# Shaping a nanobody against a helical face of a Leptospira transposase

An isoleucine on a helix, flanked by arginines and a glutamate, marks this site on the IS200/IS605 family transposase of Leptospira kmetyi. In the starting nanobody, all three binding loops (CDR1, CDR2 and CDR3) converged on it.

Target sequence: MKIIKLDKIKRKSRLTHSEYRNDYHLMFATKSYNPWLNPLLIIRIRILFREKAEELNLKLYLVNGFKNHIHVLLSIPPTITISNTVRHLKGYSSRVLGKKKFWKEGYLIQSIGEKDFALAFSNIQNQAKYHRNRSAQNEIREFLKSA

Starting nanobody: QVQLVESGGGLVQAGDSLRLSCAASGRTSRSRLAGWFRQALGKEREFVAVITLSDGFTYYTDSVKGRFTISRDNAKNTVYLQMNSLKPEDTAVYYCARDGGKLRGDVDSPGGYDYWGQGTQVTVSS

Computed backbone of the complex, before any changes:
């Protein structure tokens, strides 16, 4: 996996008179936590999420996953609801992948401040390394505790 | 329409390196993926490597991991395959491929790609 250098990521304001930092760490799982996600499928999911993000005018920073869950680091403008954003990402990818119930219902989302962005980015980028000693279920539990 | 032209193949000794190039022309803006496949005599075309054109994410078949590197130069509309520590088992015709933007097939399947080059022969002698 190519490492994207953090200092080259531009998080521009979308408003002429205001700057907003509407960054989120979004996570959701495959149906019944089935371990369907392999590196090849994650490549397809990355492409589909980028296409939908462009359509919705989202900023998509990173998409990665491991076995049964997906992490998305993105900016959602205040004109689009979180629920609609997640519905579009899940719906489009499920449709193209040809599986009506590919994703588990629900999602986890946490807003990310400036000082936490680098850590979140690094953790999402290094998913395979992160999970050498940790299960996906343990990561989900830890995410819920920090919320 | 997209046209792809491979170059850089040849005859080398085991342990040598080669760099393959794939120059693309035509309407390339729809492409999301560029890949390399190879076909040994009497065998089916098999996946070697893929790169996402927008953000440079790479994936390799197991037999070439650590030896081959796929890369891209979007300004030149060119994709490369750097092949190090070549083995006789790497002998094949190498093809570059690009999708047409619809992502209908698997990334490691020929059916996932709409445009193909003519191929370049790589022969590795022991």
């Amino acid at each position: 996996m190519k490492i994207i250098k953090l200092d080259k990521i531009k998080r521009k304001s979308r408003l002429t008179h205001s700057e907003y930092r509407n960054d989120y760490h979004l996570m959701f799982a495959t149906k019944s936590y089935n371990p369907w996600l392999n590196p090849l499928l994650i490549i397809r999911i990355r492409i589909l999420f980028r296409e939908k993000a462009e359509e919705l005018n989202l900023k998509l920073y990173l998409v990665n996953g491991f076995k049964n869950h997906i992490h998305v680091l993105l900016s959602i403008p205040p004109t689009i609801t979180i629920s609609n954003t997640v519905r579009h990402l899940k719906g489009y990818s499920s449709r193209v992948l040809g599986k009506k119930k590919f994703w588990k219902e629900g999602y986890l989302i946490q807003s990310i401040g400036e000082k936490d962005f680098a850590l979140a980015f690094s953790n999402i980028q290094n998913q395979a390394k992160y999970h050498r000693n940790r299960s996906a279920q343990n990561e989900i539990r830890e995410f819920l505790k920090s919320a | 329409q997209v046209q792809l032209v491979e170059s850089g193949g040849g005859l080398v000794q085991a342990g040598d390196s080669l760099r393959l190039s794939c120059a693309a022309s035509g309407r390339t803006s729809r492409s999301r993926l560029a890949g390399w496949f190879r076909q040994a005599l009497g065998k089916e075309r098999e996946f070697v490597a893929v790169i996402t054109l927008s953000d440079g994410f790479t994936y390799y078949t197991d037999s070439v991991k650590g030896r081959f590197t796929i890369s891209r130069d979007n300004a030149k509309n060119t994709v490369y395959l750097q092949m190090n520590s070549l083995k006789p088992e790497d002998t094949a015709v190498y093809y570059c491929a690009r999708d047409g933007g619809k992502l209908r097939g698997d990334v490691d399947s020929p059916g996932g790609y709409d445009y193909w080059g003519q191929g370049t022969q790589v022969t590795v002698s022991s």

Residues are numbered sequentially along each chain, not by an antibody scheme. All structures and outcomes here were computed, and none came from an assay. Each step altered the running best, initially the starting nanobody, and was compared with it. Changed residues always belong to the binder.

## The hydrophobic strip and its charged border

The first step was Arg32Met/Gly105Arg. Arg32 in CDR1 lay against that central target residue, Ile47, and formed a salt bridge with Glu51, while Gly105 in CDR3 grazed the target's Arg44. The predicted hold on the target was neither tighter nor looser, and the running best stood. Met32 kept the Ile47 contact without the salt bridge, suggesting that this charge pair was dispensable.

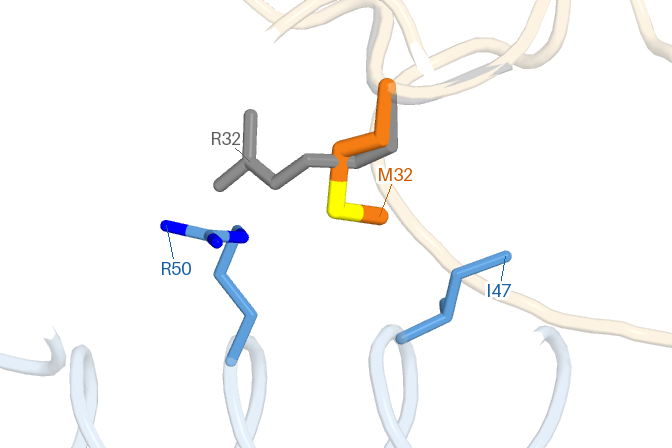
Arg32Met near target Ile47 and Arg50, with the old binder laid onto the new pose; the old side chain is gray, the new one orange and the target's residues blue. The close-ups each come from a single predicted structure, whose polar contacts are dashed; the description keeps to bonds found in a majority of the models.

Phe57Val/Tyr59Arg replaced two CDR2 aromatics. Phe57 had covered target Met1, Ile43 and Arg46, and Tyr59 had covered Pro39, Leu40 and Ile43. The complex was predicted to form far less readily. The binder could not be placed reliably, perhaps because a mostly hydrophobic patch had lost both rings and faced a charge.

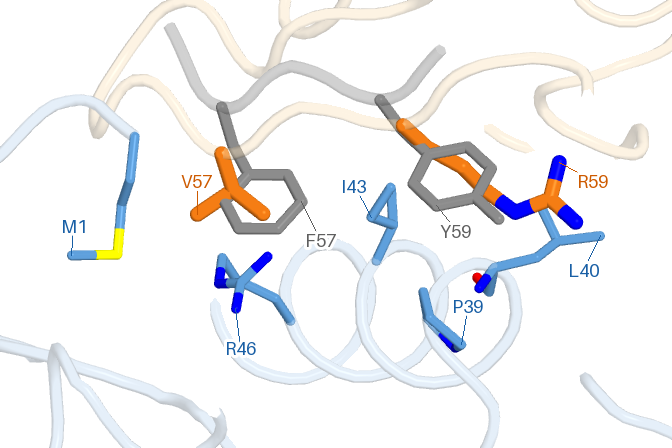
Phe57Val/Tyr59Arg with target Met1, Pro39, Leu40, Ile43 and Arg46.

Thr52Asn/Asp108Gly altered residues resting on target Ile47 and Leu40, respectively. This variant was modelled as a roughly equally effective binder and was not kept. Both contacts faded, but the binder's Phe47 reached Leu40, which may have compensated.

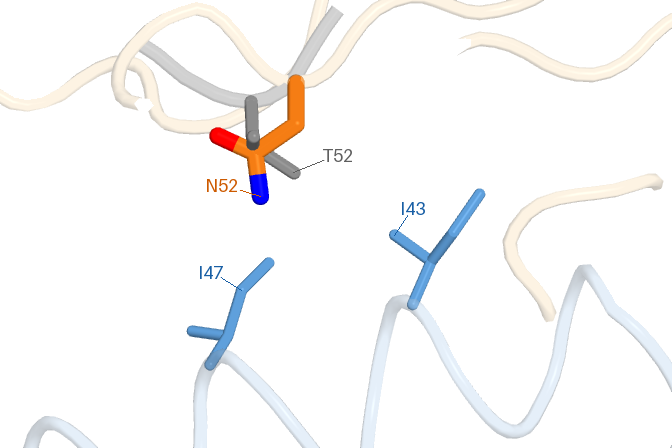
Thr52Asn with target Ile43 and Ile47.

In Ser54Gln/Val107Trp, the serine had only brushed target Arg50, whereas the valine sat against Leu40 and Arg44. The computed hold was far looser. No dependable pose emerged; tryptophan may have been too bulky for the valine's place, although the glutamine was not tested separately.

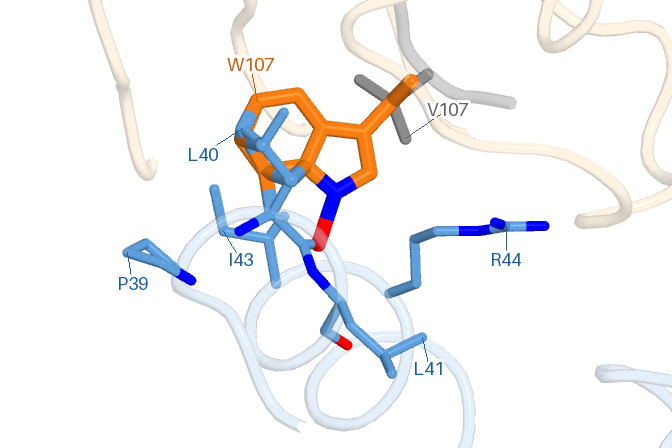
Val107Trp with target Pro39, Leu40, Leu41, Ile43 and Arg44.

Ser54Arg/Phe57Tyr returned to the serine beside target Arg50 and the ring over Met1, Ile43 and Arg46. The complex was expected to form more readily, and this became the running best. The binder's Arg54 lay along Arg50 and made a salt bridge with the target's Glu54, while Tyr57 retained Ile43 and Arg46. Reaching a new charged partner while preserving the ring plausibly helped.

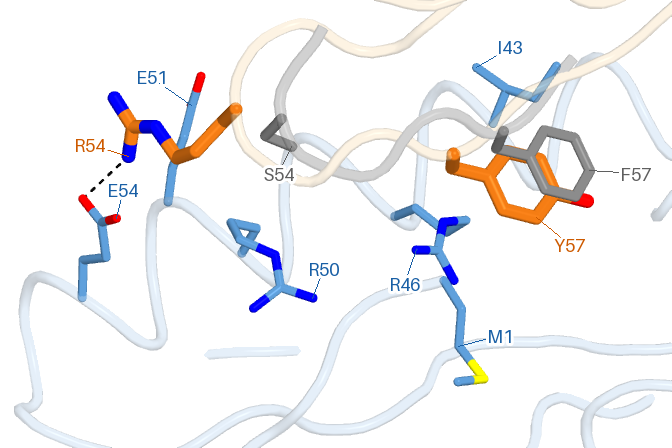
Ser54Arg/Phe57Tyr with target Met1, Ile43, Arg46, Arg50, Glu51 and Glu54.

## Around target Leu40 and Arg44

Tyr59Arg/Gly105Asn changed the tyrosine on target Pro39, Leu40 and Ile43 and the glycine near Arg44. The result was a far weaker predicted binder. Its placement was uncertain, as with the earlier Arg59 variant, hinting that this nonpolar patch disfavored charge.

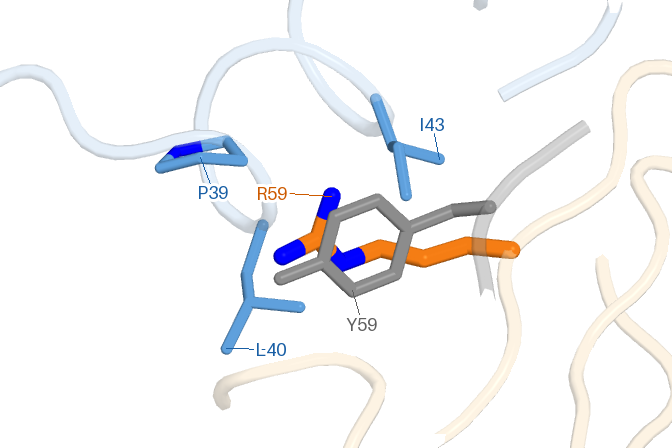
Tyr59Arg with target Pro39, Leu40 and Ile43.

Leu33Phe/Asp108Glu enlarged the side chains touching target Ile47 and Leu40, respectively. The modelled hold became far looser. There was no trustworthy pose to inspect, but crowding at either position could have been responsible.

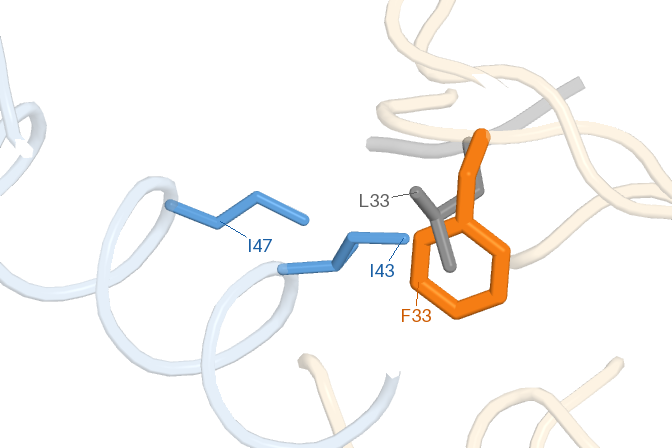
Leu33Phe with target Ile43 and Ile47.

Gly105Tyr/Asp114Ala paired the glycine at the edge of target Arg44 with an aspartate that had no steady target contact. The complex was predicted to form more readily, and both changes were carried forward. Tyr105 hydrogen-bonded to Arg44 through backbone, and the binder's Asp106 now met Leu40. CDR3 may have settled into a more suitable shape, though neither change could be credited alone.

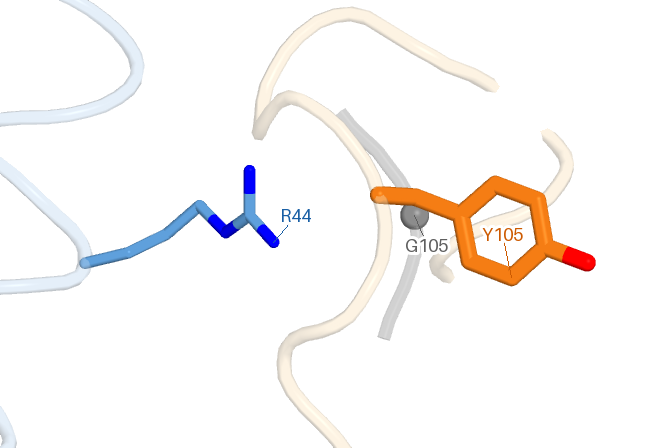
Gly105Tyr with target Arg44.

## Where the loops meet the helix

Arg54Phe/Tyr57Leu removed the arginine that touched target Arg50 and paired with Glu54, along with the ring on Ile43 and Arg46. This variant was computed to be a weaker binder. Phe54 still met Arg50 but could form no salt bridge, and Leu57 scarcely reached its partners. Contacts from the binder's Asp55 and Asp106 also lapsed, so a generally thinner interface was the likely cause.

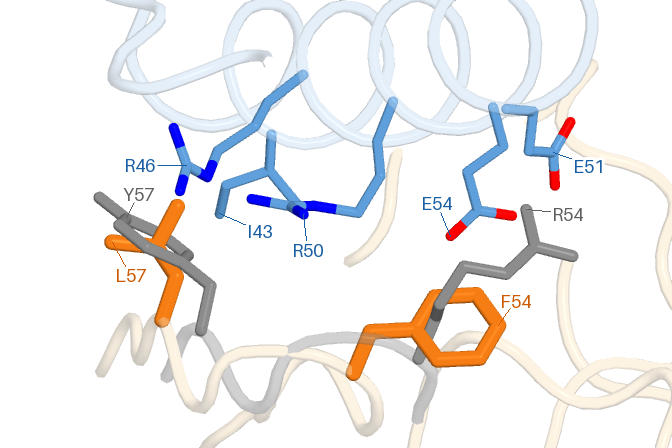
Arg54Phe/Tyr57Leu with target Ile43, Arg46, Arg50, Glu51 and Glu54.

Leu33Arg/Tyr59Asp put charges in place of the leucine on target Ile47 and the tyrosine on Leu40 and Ile43. The predicted hold was far looser. No convincing pose remained, consistent with the cost of burying charges against hydrocarbon.

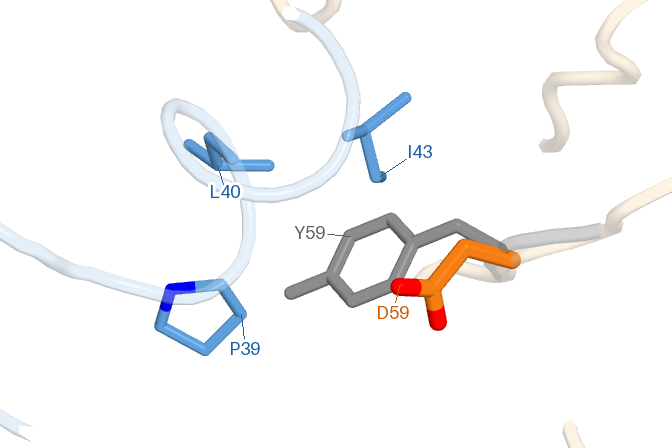
Tyr59Asp with target Pro39, Leu40 and Ile43, the variant laid onto the earlier design's pose.

Tyr59Asp/Tyr105Ile/Asp106Tyr changed the same tyrosine and two CDR3 residues. Tyr105 had the backbone hydrogen bond to target Arg44, and Asp106 touched Leu40 and formed a salt bridge with Arg44. The complex was expected to form far less readily. Its geometry was unresolved, as in every variant with a charge at position 59, although the CDR3 changes may have contributed.

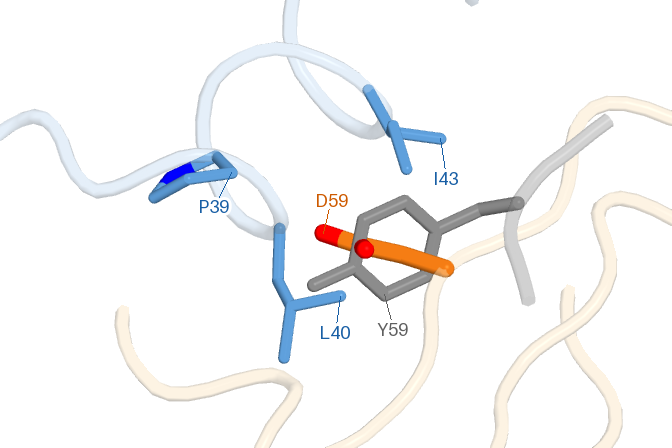
Tyr59Asp with target Pro39, Leu40 and Ile43.

Tyr57Gln/Leu103Trp replaced the ring on target Ile43 and Arg46 and a leucine that nestled against Ile47 and Leu48, with a backbone hydrogen bond to Arg44. The variant was a far weaker binder in the prediction. It had no reliable pose; the lost ring, an oversized tryptophan or both might explain this.

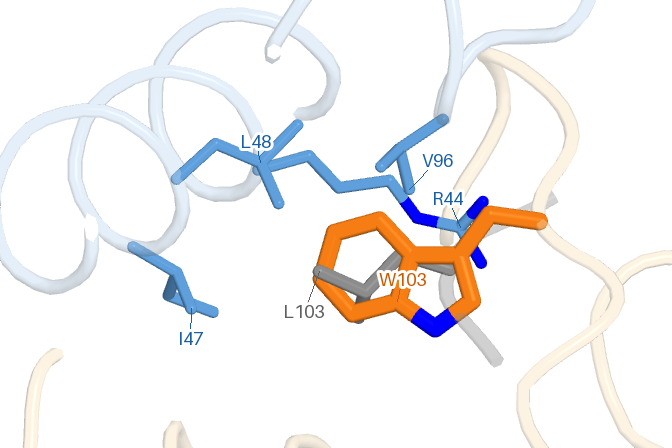
Leu103Trp with target Arg44, Ile47, Leu48 and Val96.

## The Glu51 side and the CDR2 aromatics

Arg32Tyr/Asp106Pro/Gly111Ser came next. Arg32 by then touched target Ile47, paired with Glu51 and hydrogen-bonded to Tyr92; Asp106 engaged Leu40 and Arg44; Gly111 had no stable partner. The computed hold was tighter, giving a new running best. Tyr32 lay against Ile47 and Glu51 and hydrogen-bonded to the latter, while Pro106 only skimmed Arg44. With two salt bridges and the CDR2 contacts to Ile43 gone, the contacts did not explain the gain, though proline may have stiffened CDR3.

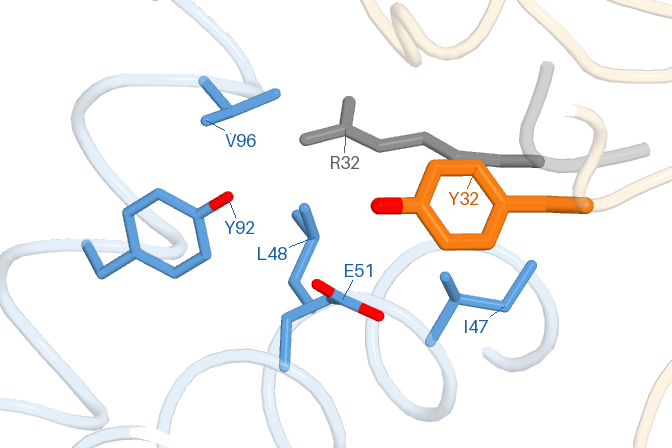
Arg32Tyr with target Ile47, Leu48, Glu51, Tyr92 and Val96.

Tyr57Asp/Tyr59Leu exchanged the rings that now rested on target Met1 and Arg46 and on Pro39 and Leu40, respectively. The complex was predicted to form less readily. Asp57 made a salt bridge with Arg46, and Leu59 covered Pro39, Leu40 and Ile43. Leucine thus permitted a pose where charged residues at 59 had not, but the new contacts apparently did not make up for two rings.

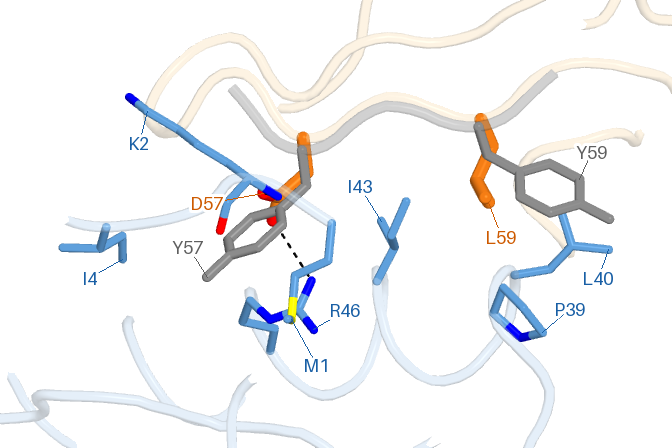
Tyr57Asp/Tyr59Leu with target Met1, Lys2, Ile4, Pro39, Leu40, Ile43 and Arg46.

Tyr32Ser/Asp99Thr altered the tyrosine on target Ile47 and Glu51 and an aspartate without lasting target contact. The variant was modelled as a stronger binder and became the running best. Ser32 kept only Ile47, while CDR3 took up Glu51 through Lys102 and a backbone hydrogen bond from Leu103. That leucine's hydrogen bond to Arg44 was lost, as were the salt bridges from binder Arg54 to target Glu54 and binder Asp55 to target Arg50. The small serine may have made room for CDR3, but its effect was not separated from that of Thr99.

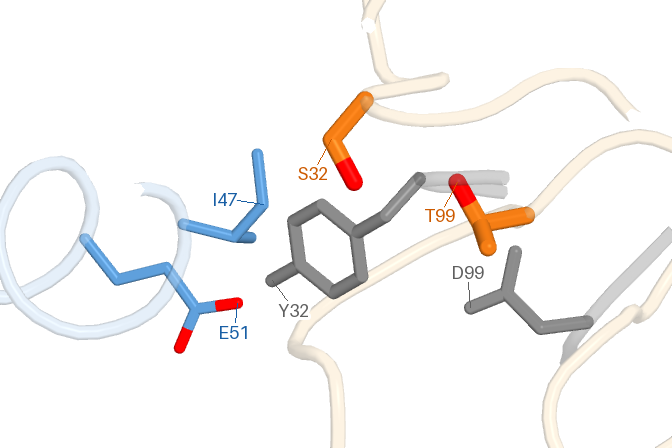
Tyr32Ser/Asp99Thr with target Ile47 and Glu51.

Ser32Leu/Leu33Ile changed both CDR1 residues touching target Ile47. The predicted hold was far looser. Both replacements still touched Ile47 and the binder's Asp55 regained Arg50, but its Arg104 lost a salt bridge with Glu51. Altered CDR1 shape may have displaced CDR3, although bulk at 32 had been tolerated in earlier designs.

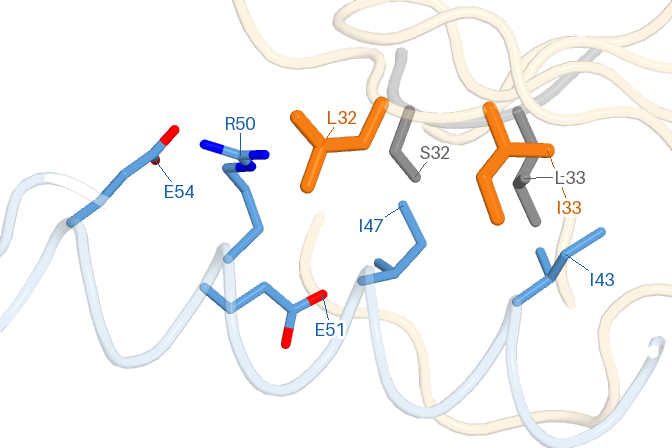
Ser32Leu/Leu33Ile with target Ile43, Ile47, Arg50, Glu51 and Glu54.

Leu103Phe/Pro106Phe replaced the leucine that met target Arg44, Ile47 and Glu51 and the proline on Arg44. The complex was expected to form far less readily. No credible pose was found, echoing the Trp103 variant and suggesting little room for rings at 103, though losing the proline could also have mattered.

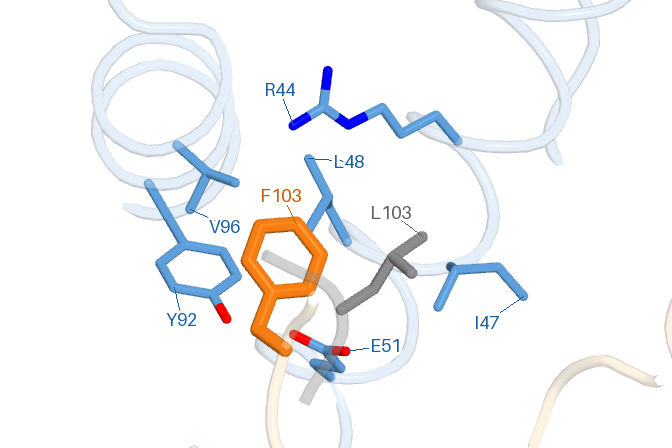
Leu103Phe with target Arg44, Ile47, Leu48, Glu51, Tyr92 and Val96, the variant laid onto the earlier design's pose.

## What the target asks of a binder

The overall best design came from the Tyr32Ser/Asp99Thr step. It had a confidently modelled interface and was predicted to bind far better than the start, from which it differed by Arg32Ser/Ser54Arg/Phe57Tyr/Asp99Thr/Gly105Tyr/Asp106Pro/Gly111Ser/Asp114Ala.

Its sequence: QVQLVESGGGLVQAGDSLRLSCAASGRTSRSSLAGWFRQALGKEREFVAVITLRDGYTYYTDSVKGRFTISRDNAKNTVYLQMNSLKPEDTAVYYCARTGGKLRYPVDSPSGYAYWGQGTQVTVSS

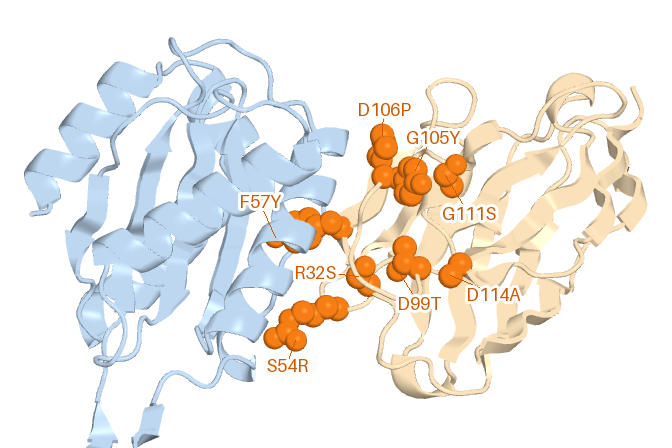
The whole final complex, with the target pale blue, the binder pale orange and side chains that differ from the start as orange spheres.

The predictions favored moderately sized aliphatic side chains on the target's hydrophobic strip: Leu33 and Leu103 on Ile47, and Val107 on Leu40, Ile43 and Arg44. They also favored aromatics in CDR2, with Tyr57 against target Arg46 and Tyr59 over Pro39 and Leu40. Arg54 remained along target Arg50 despite their like charges.

The favored arrangement left the polar border largely to CDR3, beside a small residue at 32. Binder Arg104 and Tyr105 made backbone hydrogen bonds to target Arg44, with Pro106 alongside, and Arg104 also engaged Glu51 and Tyr92. Individual salt bridges elsewhere appeared expendable.

Because changes always came in combination, the warnings remain inferences. The predictions argued against charge at binder position 59, losing the ring at 57, replacing Leu33, and placing large aromatics at 103 or 107.